Designing a nanobody against a DUF5615 domain-containing protein

Target, a bacterial DUF5615 domain-containing protein: MRFLLDNDMPDVVARVLVEAGHEVMLLRNVLPKKSVDSAVLDYATANALLLITCNRDDFIPLASTRAHSGLIILIRRRSRILECAKLLRLLESAGDSGLAGNINFA

Starting nanobody, numbered sequentially along its chain: EVQLVESGGGVVQPGGSLRLSCAASGFPGGIHIGYWYRQAAGIERELIASISYSGVTEYVDSVKGRFTISRDNSENTMYLQMNSLRAEDTGLYYCAANFFGDTSDLAYWGQGTLVTVSS

Computed backbone of the complex, before any changes:
Amino acid sequence: MRFLLDNDMPDVVARVLVEAGHEVMLLRNVLPKKSVDSAVLDYATANALLLITCNRDDFIPLASTRAHSGLIILIRRRSRILECAKLLRLLESAGDSGLAGNINFA
Amino acid sequence: EVQLVESGGGVVQPGGSLRLSCAASGFPGGIHIGYWYRQAAGIERELIASISYSGVTEYVDSVKGRFTISRDNSENTMYLQMNSLRAEDTGLYYCAANFFGDTSDLAYWGQGTLVTVSS
């Protein structure tokens, strides 16, 4: 799968996704740091990337009103291990068909 | 009924090794995500390692390079190999798991196995 990681993602999330065999793009490497959230979601959509973010309040409303390639809300937890484990569980159970164009929580 | 049963705990000298096992039963889908937690006296329970179905692992820094989580899906069992043990590794070790086909977000827990590292 191909992912765009929002700037609020811990670096370990990128590492475990690569270890799982996924392609990862970091938002800070592809758009200016002051890019508005709609531009971020549209960039992900134009490039067929699944967007991962902790910022549900900004992105869920945007994704509900426009086409997108998939949005994953990573729920912040006390342990980075648990955050990564919940993400991997979602990816392994939902697959491409469950994630593409949908809003999912990890 | 879903059960996770830990085994392999015991008393070991600093620098020694132990292998913990966690056998799961009672859910048709088998282990999806496996976890090991530990709890030292007076401290909150800490998640120390996880393993995904595809074998992706993650560890807390304090055990990285010394502990290895692994799994045998044919036996519905996961393991924690603990090497280079230290006094601070003493505690009650729990396995936990999510299962395939379980739509709940809740993990199931074992009863724990005691590991004591003492000179």

All structures and outcomes described here were predicted by computation, and none was verified by measurement.

1. The first design carried E58Y and D105W, with the starting nanobody as the reference. The verdict was a large loss in predicted binding. In the reference, binder Glu58 in CDR2 formed a salt bridge with target Arg15 and lay against Ile81, while binder Asp105 in CDR3 paired with target Lys86 and Arg89. The aromatic replacements removed these negative charges and added bulk. The design could not be placed reliably on the target, and the effects of the two replacements could not be separated.

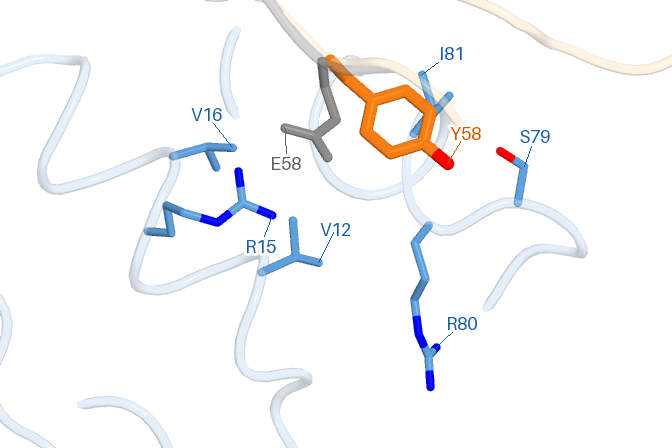
E58Y laid onto the reference pose near target Arg15, Val16 and Ile81, with the old side chain gray, the new one orange and target residues blue. Throughout, dashed lines are the polar contacts of just the one model drawn; the description keeps to bonds found in a majority of the models.

2. The binder was changed by I33D and S54Y, and a severe impairment of predicted binding followed. Binder Ile33 in CDR1 had rested against target Arg89, and binder Ser54 in CDR2 had hydrogen-bonded to target Glu92. No dependable complex emerged. An acid near an arginine can look attractive, but aspartate may have been a poor substitute for the nonpolar surface of isoleucine.

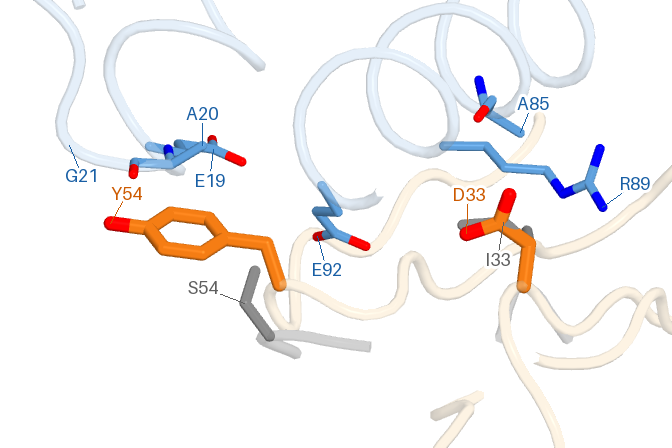
S54Y and I33D laid onto the reference pose, with target Ala20, Ala85, Arg89 and Glu92.

3. Swapped into the reference, H32Q and E58L greatly boosted predicted binding. In CDR1, His32 had touched target Arg89, Glu92 and Ser93, with a hydrogen bond to Glu92. Gln32 instead hydrogen-bonded to Ser93 and Arg89, including the latter's backbone. Leu58 gave up the salt bridge to target Arg15 but nestled against Val16, Ile81 and Cys84, a hydrophobic patch that plausibly suited leucine better than glutamate. Elsewhere, binder Asn98 gained a hydrogen bond to target Lys86, binder Asp105 gained a salt bridge to target Arg77, and binder Lys64 no longer sat near the like-charged target Arg15. Both replacements were carried forward in the new reference, with neither credited alone.

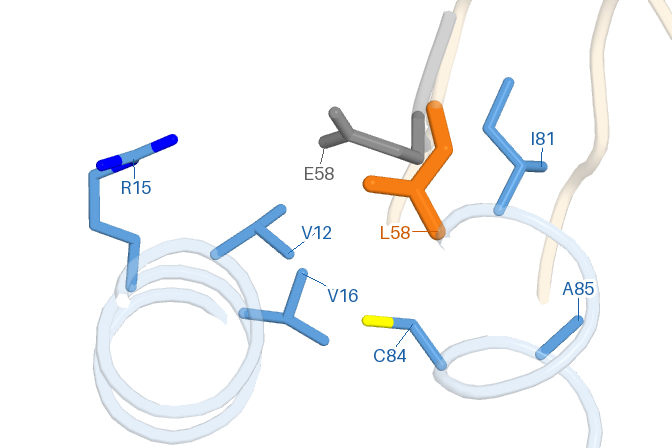
E58L with target Arg15, Val16, Ile81 and Cys84.

4. For Y35A with L58M, the verdict was a large predicted loss. Binder Tyr35 had leaned on target Leu82, and binder Leu58 on target Val16, Ile81 and Cys84. The model found no trustworthy arrangement for this design. Removing the aromatic ring may have left a gap, and the more flexible methionine may have fitted its patch less well.

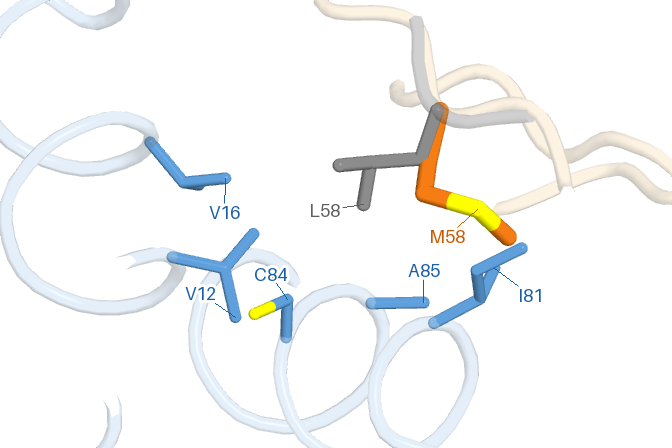
L58M laid onto the reference pose, with target Val16, Ile81 and Cys84.

5. The replacements I33Y and N98G were made, and modelled binding was severely impaired. Binder Ile33 and Asn98 had both lain against target Arg89, and Asn98 had also hydrogen-bonded to target Lys86. The new contacts were too uncertain to read. Tyrosine could have crowded the arginine, while glycine removed a side chain and could have loosened CDR3.

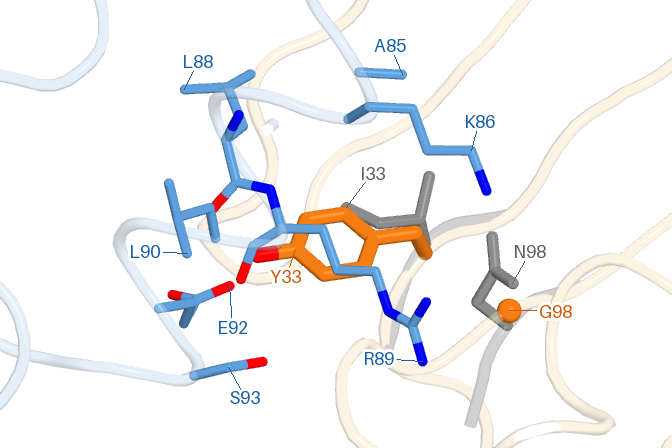
I33Y and N98G laid onto the reference pose, with target Ala85, Lys86 and Arg89.

6. Introduced together, Q32Y and I33E sharply weakened predicted binding. Binder Gln32 had hydrogen-bonded to target Arg89 and Ser93, with binder Ile33 supporting the same arginine. No reliable complex was obtained. Aspartate, tyrosine and glutamate at position 33 had now all appeared in much poorer designs, which suggested a preference for isoleucine, although each came with a second replacement.

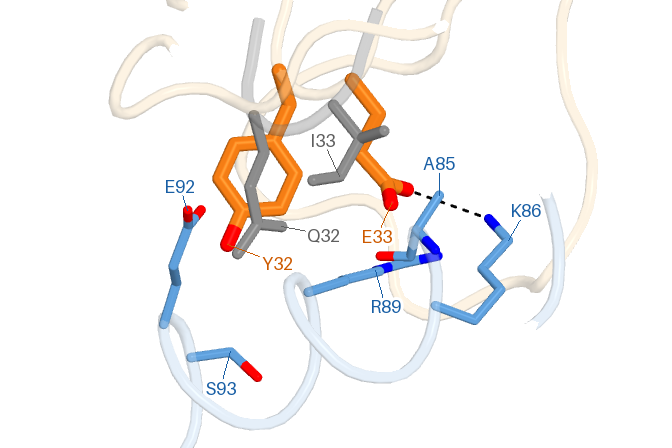
Q32Y and I33E with target Ala85, Arg89, Glu92 and Ser93.

7. This design combined Y59L and D102Q. The verdict was a predicted loss. Binder position 59 only grazed target Ile81 as either residue, and position 102 kept its backbone hydrogen bond to target Arg89. The differences lay elsewhere: binder Tyr35 lost contact with target Leu82, and binder Lys64 again approached target Arg15. These shifts may have outweighed a salt bridge gained between binder Asp105 and target Arg89.

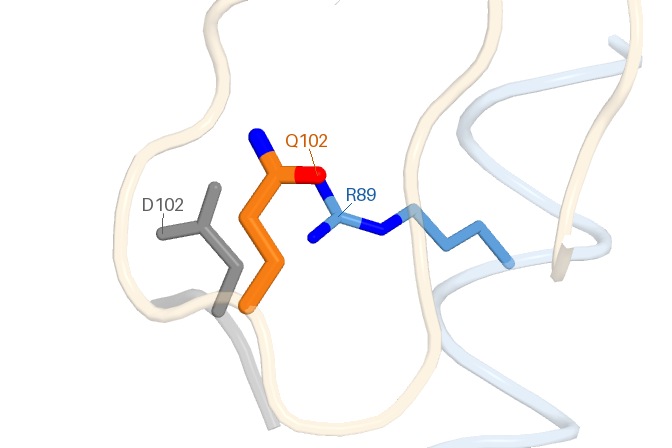
D102Q with target Arg89.

8. The binder was changed by D105E alone, which impaired predicted binding. Asp105 had formed salt bridges with target Arg77 and Lys86, whereas Glu105 kept only the backbone hydrogen bond to Lys86. Binder Asn98 also lost its hydrogen bond to that lysine. Since the charge was unchanged, the extra methylene group probably carried the carboxylate out of position.

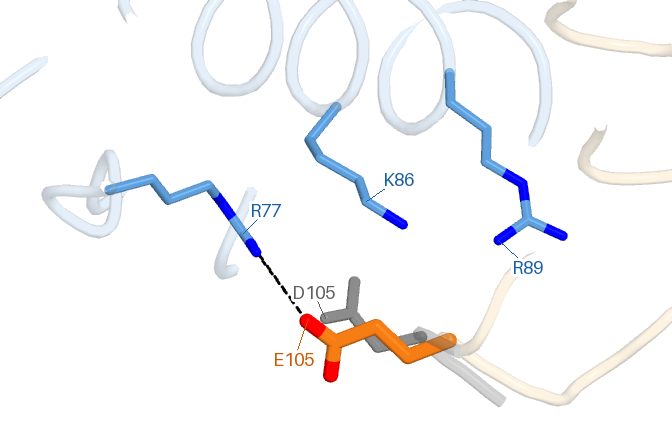
D105E with target Arg77, Lys86 and Arg89.

9. Placed in the reference, S54H and S104Y reduced computed binding. Binder Ser54 had by now only brushed target Glu92, and His54 made fuller contact with it. Tyr104 preserved the backbone hydrogen bond that Ser104 had made to target Arg89. These contacts did not explain the decline.

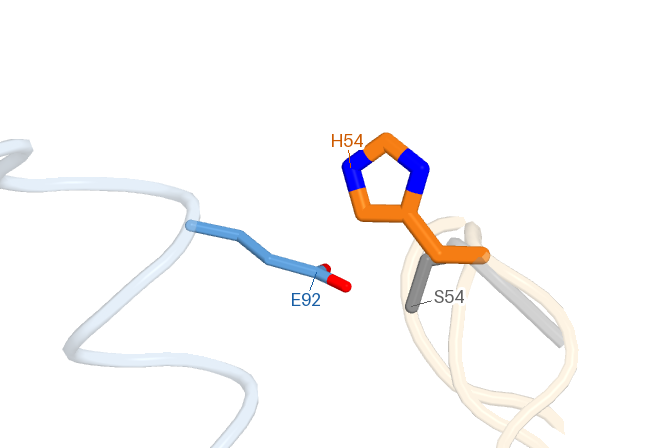
S54H with target Glu92.

10. On S54K with D105W, the verdict was a large loss in predicted binding. Lys54 merely skimmed target Ala20 and Glu92, forming no salt bridge. Trp105 spread over target Leu82, Lys86 and Arg89, but lacked the aspartate's salt bridges to Arg77 and Lys86. Binder Ser52 and Val60 also drew away from target Leu88 and Ile81, respectively. Added aromatic surface seemed a poor exchange for charge pairing in this basic region.

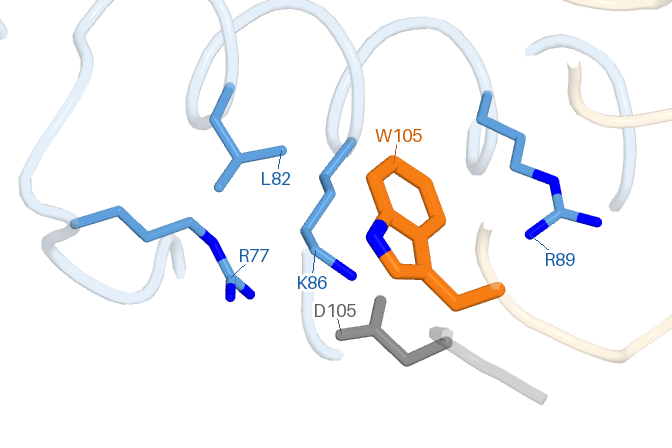
D105W with target Arg77, Leu82, Lys86 and Arg89.

11. The single replacement N98E was made, with essentially no net effect on predicted binding. Asn98 had hydrogen-bonded to target Lys86 and touched Arg89, and Glu98 formed salt bridges with both. However, binder Ser104 and Asp105 lost their backbone hydrogen bonds to target Arg89 and Lys86, respectively. The gains and losses apparently cancelled, and the reference kept Asn98.

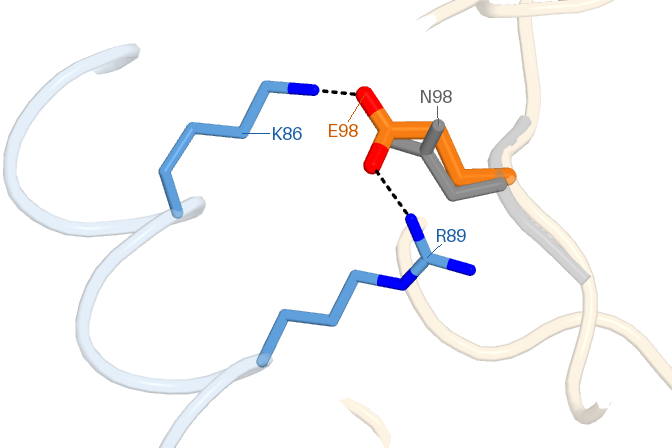
N98E with target Lys86 and Arg89.

12. Swapped into the reference, V56R and D105T greatly impaired modelled binding. Binder Val56 had sat against target Glu19, Ala20 and Leu88, and binder Asp105 had paired with target Arg77 and Lys86. The design had no dependable placement. Arginine may have been too large for the valine's site despite the nearby glutamate, and threonine could not form the aspartate's salt bridges.

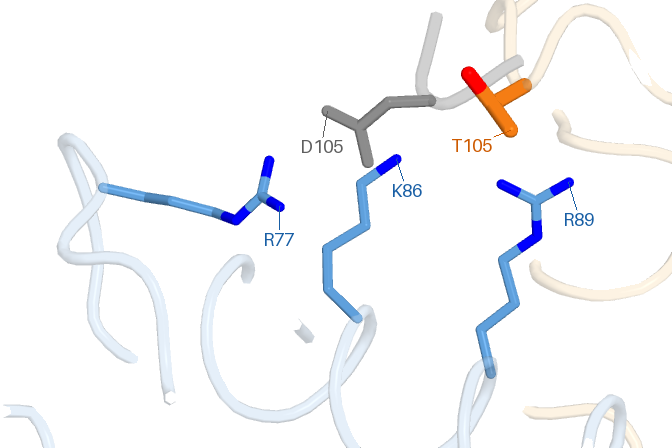
D105T laid onto the reference pose, with target Arg77, Lys86 and Arg89.

13. S52F was assessed alone. The verdict was a large predicted loss. Binder Ser52 had touched target Leu88, and Phe52 reached Cys84 and Ala85 as well. Yet binder Gln32 lost its hydrogen bonds to target Ser93 and the Arg89 backbone, and binder Tyr35 came off target Leu82. The ring probably acted as a wedge, adding local contact while disturbing the wider fit.

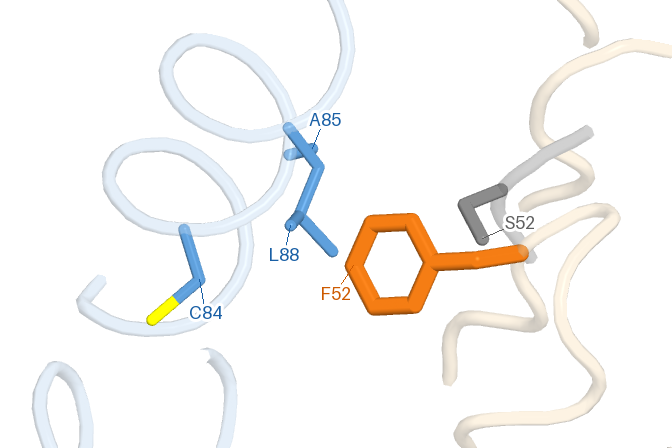
S52F with target Cys84, Ala85 and Leu88.

14. The binder received S52D and D105Y, and predicted binding was severely impaired. No credible complex was available to inspect. Judged from the reference, Asp52 would have put a negative charge beside the target's hydrophobic Leu88 and near its acidic Glu92, while Tyr105 removed the acid paired with target Arg77 and Lys86. Either could have been costly.

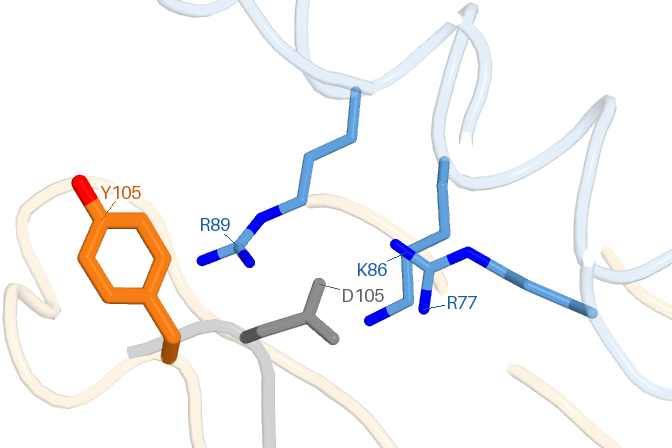
D105Y laid onto the reference pose, with target Arg77, Lys86 and Arg89.

15. Introduced into the reference, Q32E and D105W sharply lowered expected binding. The amide of binder Gln32 could both donate and accept hydrogen bonds at target Arg89 and Ser93, whereas charged glutamate could only accept them. Tryptophan again removed the partner of target Arg77 and Lys86. The design's position on the target was unresolved, so both explanations remained tentative.

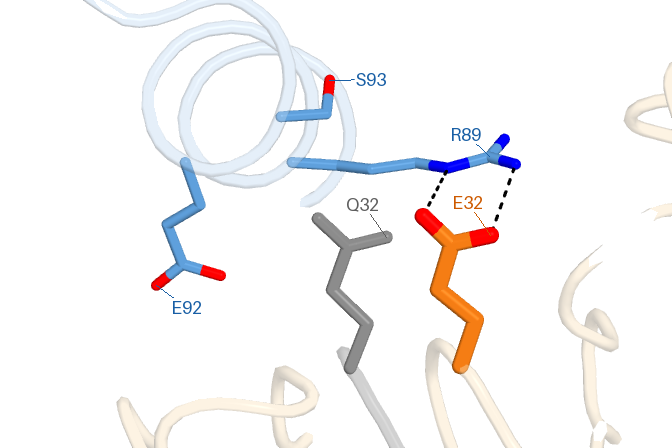
Q32E with target Arg89, Glu92 and Ser93.

16. For S54R alone, the verdict was a gain in predicted binding. Where Ser54 had made only glancing contact with target Glu92, Arg54 lay against it and formed a backbone hydrogen bond. Binder Ile33 and Leu58 both gained contact with target Ala85, although binder Gln32 lost its hydrogen bonds to target Ser93 and the Arg89 backbone. Opposite charges may have helped, but no salt bridge was seen, so a better overall fit was an equally plausible reason. Lysine, histidine and tyrosine had been tried here only alongside other replacements, which prevented a clean comparison. This design became the reference.

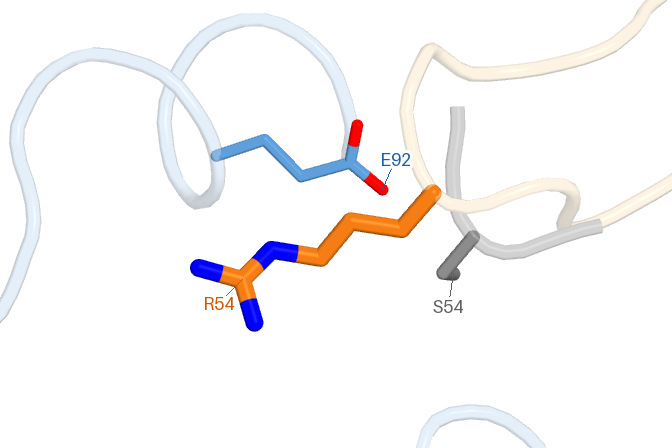
S54R with target Glu92.

17. The binder was changed by Y35D and V56Y, and a large impairment of computed binding followed. In the new reference, binder Tyr35 rested on target Leu82 and hydrogen-bonded to Lys86, while binder Val56 touched target Leu88. The model could not settle on a complex. Aspartate probably could not cover the leucine as the ring had, and tyrosine may have overfilled the valine's space.

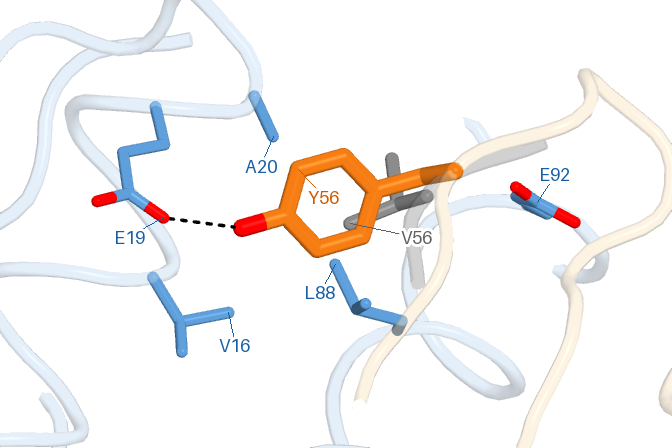
V56Y with target Val16, Glu19, Ala20 and Leu88.

18. Swapped into the reference, S104T greatly weakened predicted binding. Thr104 kept the serine's backbone hydrogen bond to target Arg89. Farther away, however, hydrogen bonds were lost between binder Tyr35 and target Lys86, and from binder Ser52 and Arg54 to target Glu92. Contacts gained with target Ala20, Ile81 and Ser93 apparently did not compensate. The added methyl group may have altered CDR3 enough to shift the whole binder.

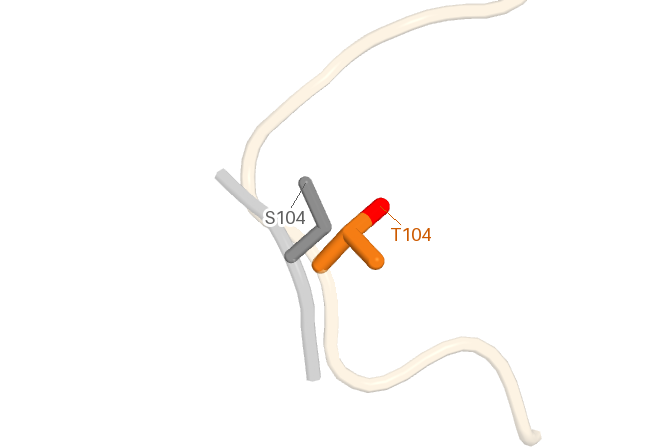
S104T, with no target residue close enough to be drawn.

The best design overall was design 16, which carried H32Q, S54R and E58L. Its interface was modelled with confidence, and its predicted binding was far better than that of the starting nanobody.

Final sequence: EVQLVESGGGVVQPGGSLRLSCAASGFPGGIQIGYWYRQAAGIERELIASISYRGVTLYVDSVKGRFTISRDNSENTMYLQMNSLRAEDTGLYYCAANFFGDTSDLAYWGQGTLVTVSS

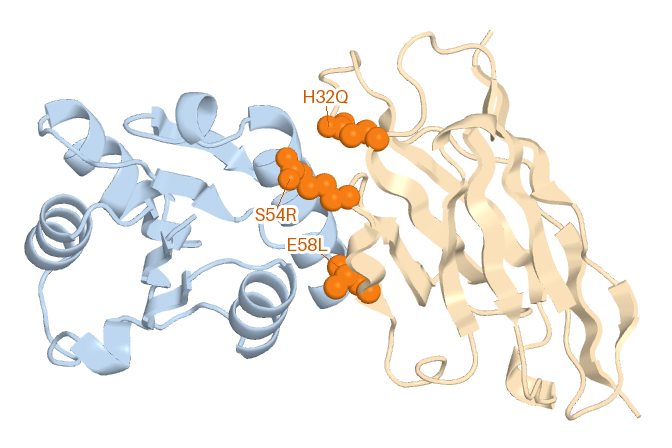
The whole final complex, with the target pale blue, the binder pale orange and the side chains from H32Q, S54R and E58L as orange spheres.

The predictions favored a binder that matched the hydrophobic, basic and acidic parts of a largely helical target surface. The hydrophobic part, formed by target Val16, Ile81, Leu82, Cys84, Ala85 and Leu88, was best met by aliphatic side chains at binder Ile33, Leu47, Val56 and Leu58, together with the ring of Tyr35. Evidence for each was indirect, because Leu47 was never varied and the others changed only in pairs.

At the basic part, the predictions favored precisely placed acidic and polar groups. Binder Asp105 paired with target Arg77 and Lys86, and even glutamate was a poorer substitute. Position 98 accepted asparagine or glutamate. Binder Gln32 and backbone hydrogen bonds at positions 102 and 104 held target Arg89, while the unvaried framework Glu44 paired with target Arg78. At the acidic target Glu92, the favored arrangement was a small serine at binder position 52, a backbone hydrogen bond from Tyr53 and arginine at 54.

The predictions argued most clearly against replacing binder Asp105 or enlarging Ser52 or Ser104, and more tentatively against charged or aromatic residues at 33 and 56 or removal of the ring at 35. Extra contacts at a replaced position did not by themselves improve predicted binding, which also appeared to depend on how the rest of the interface responded.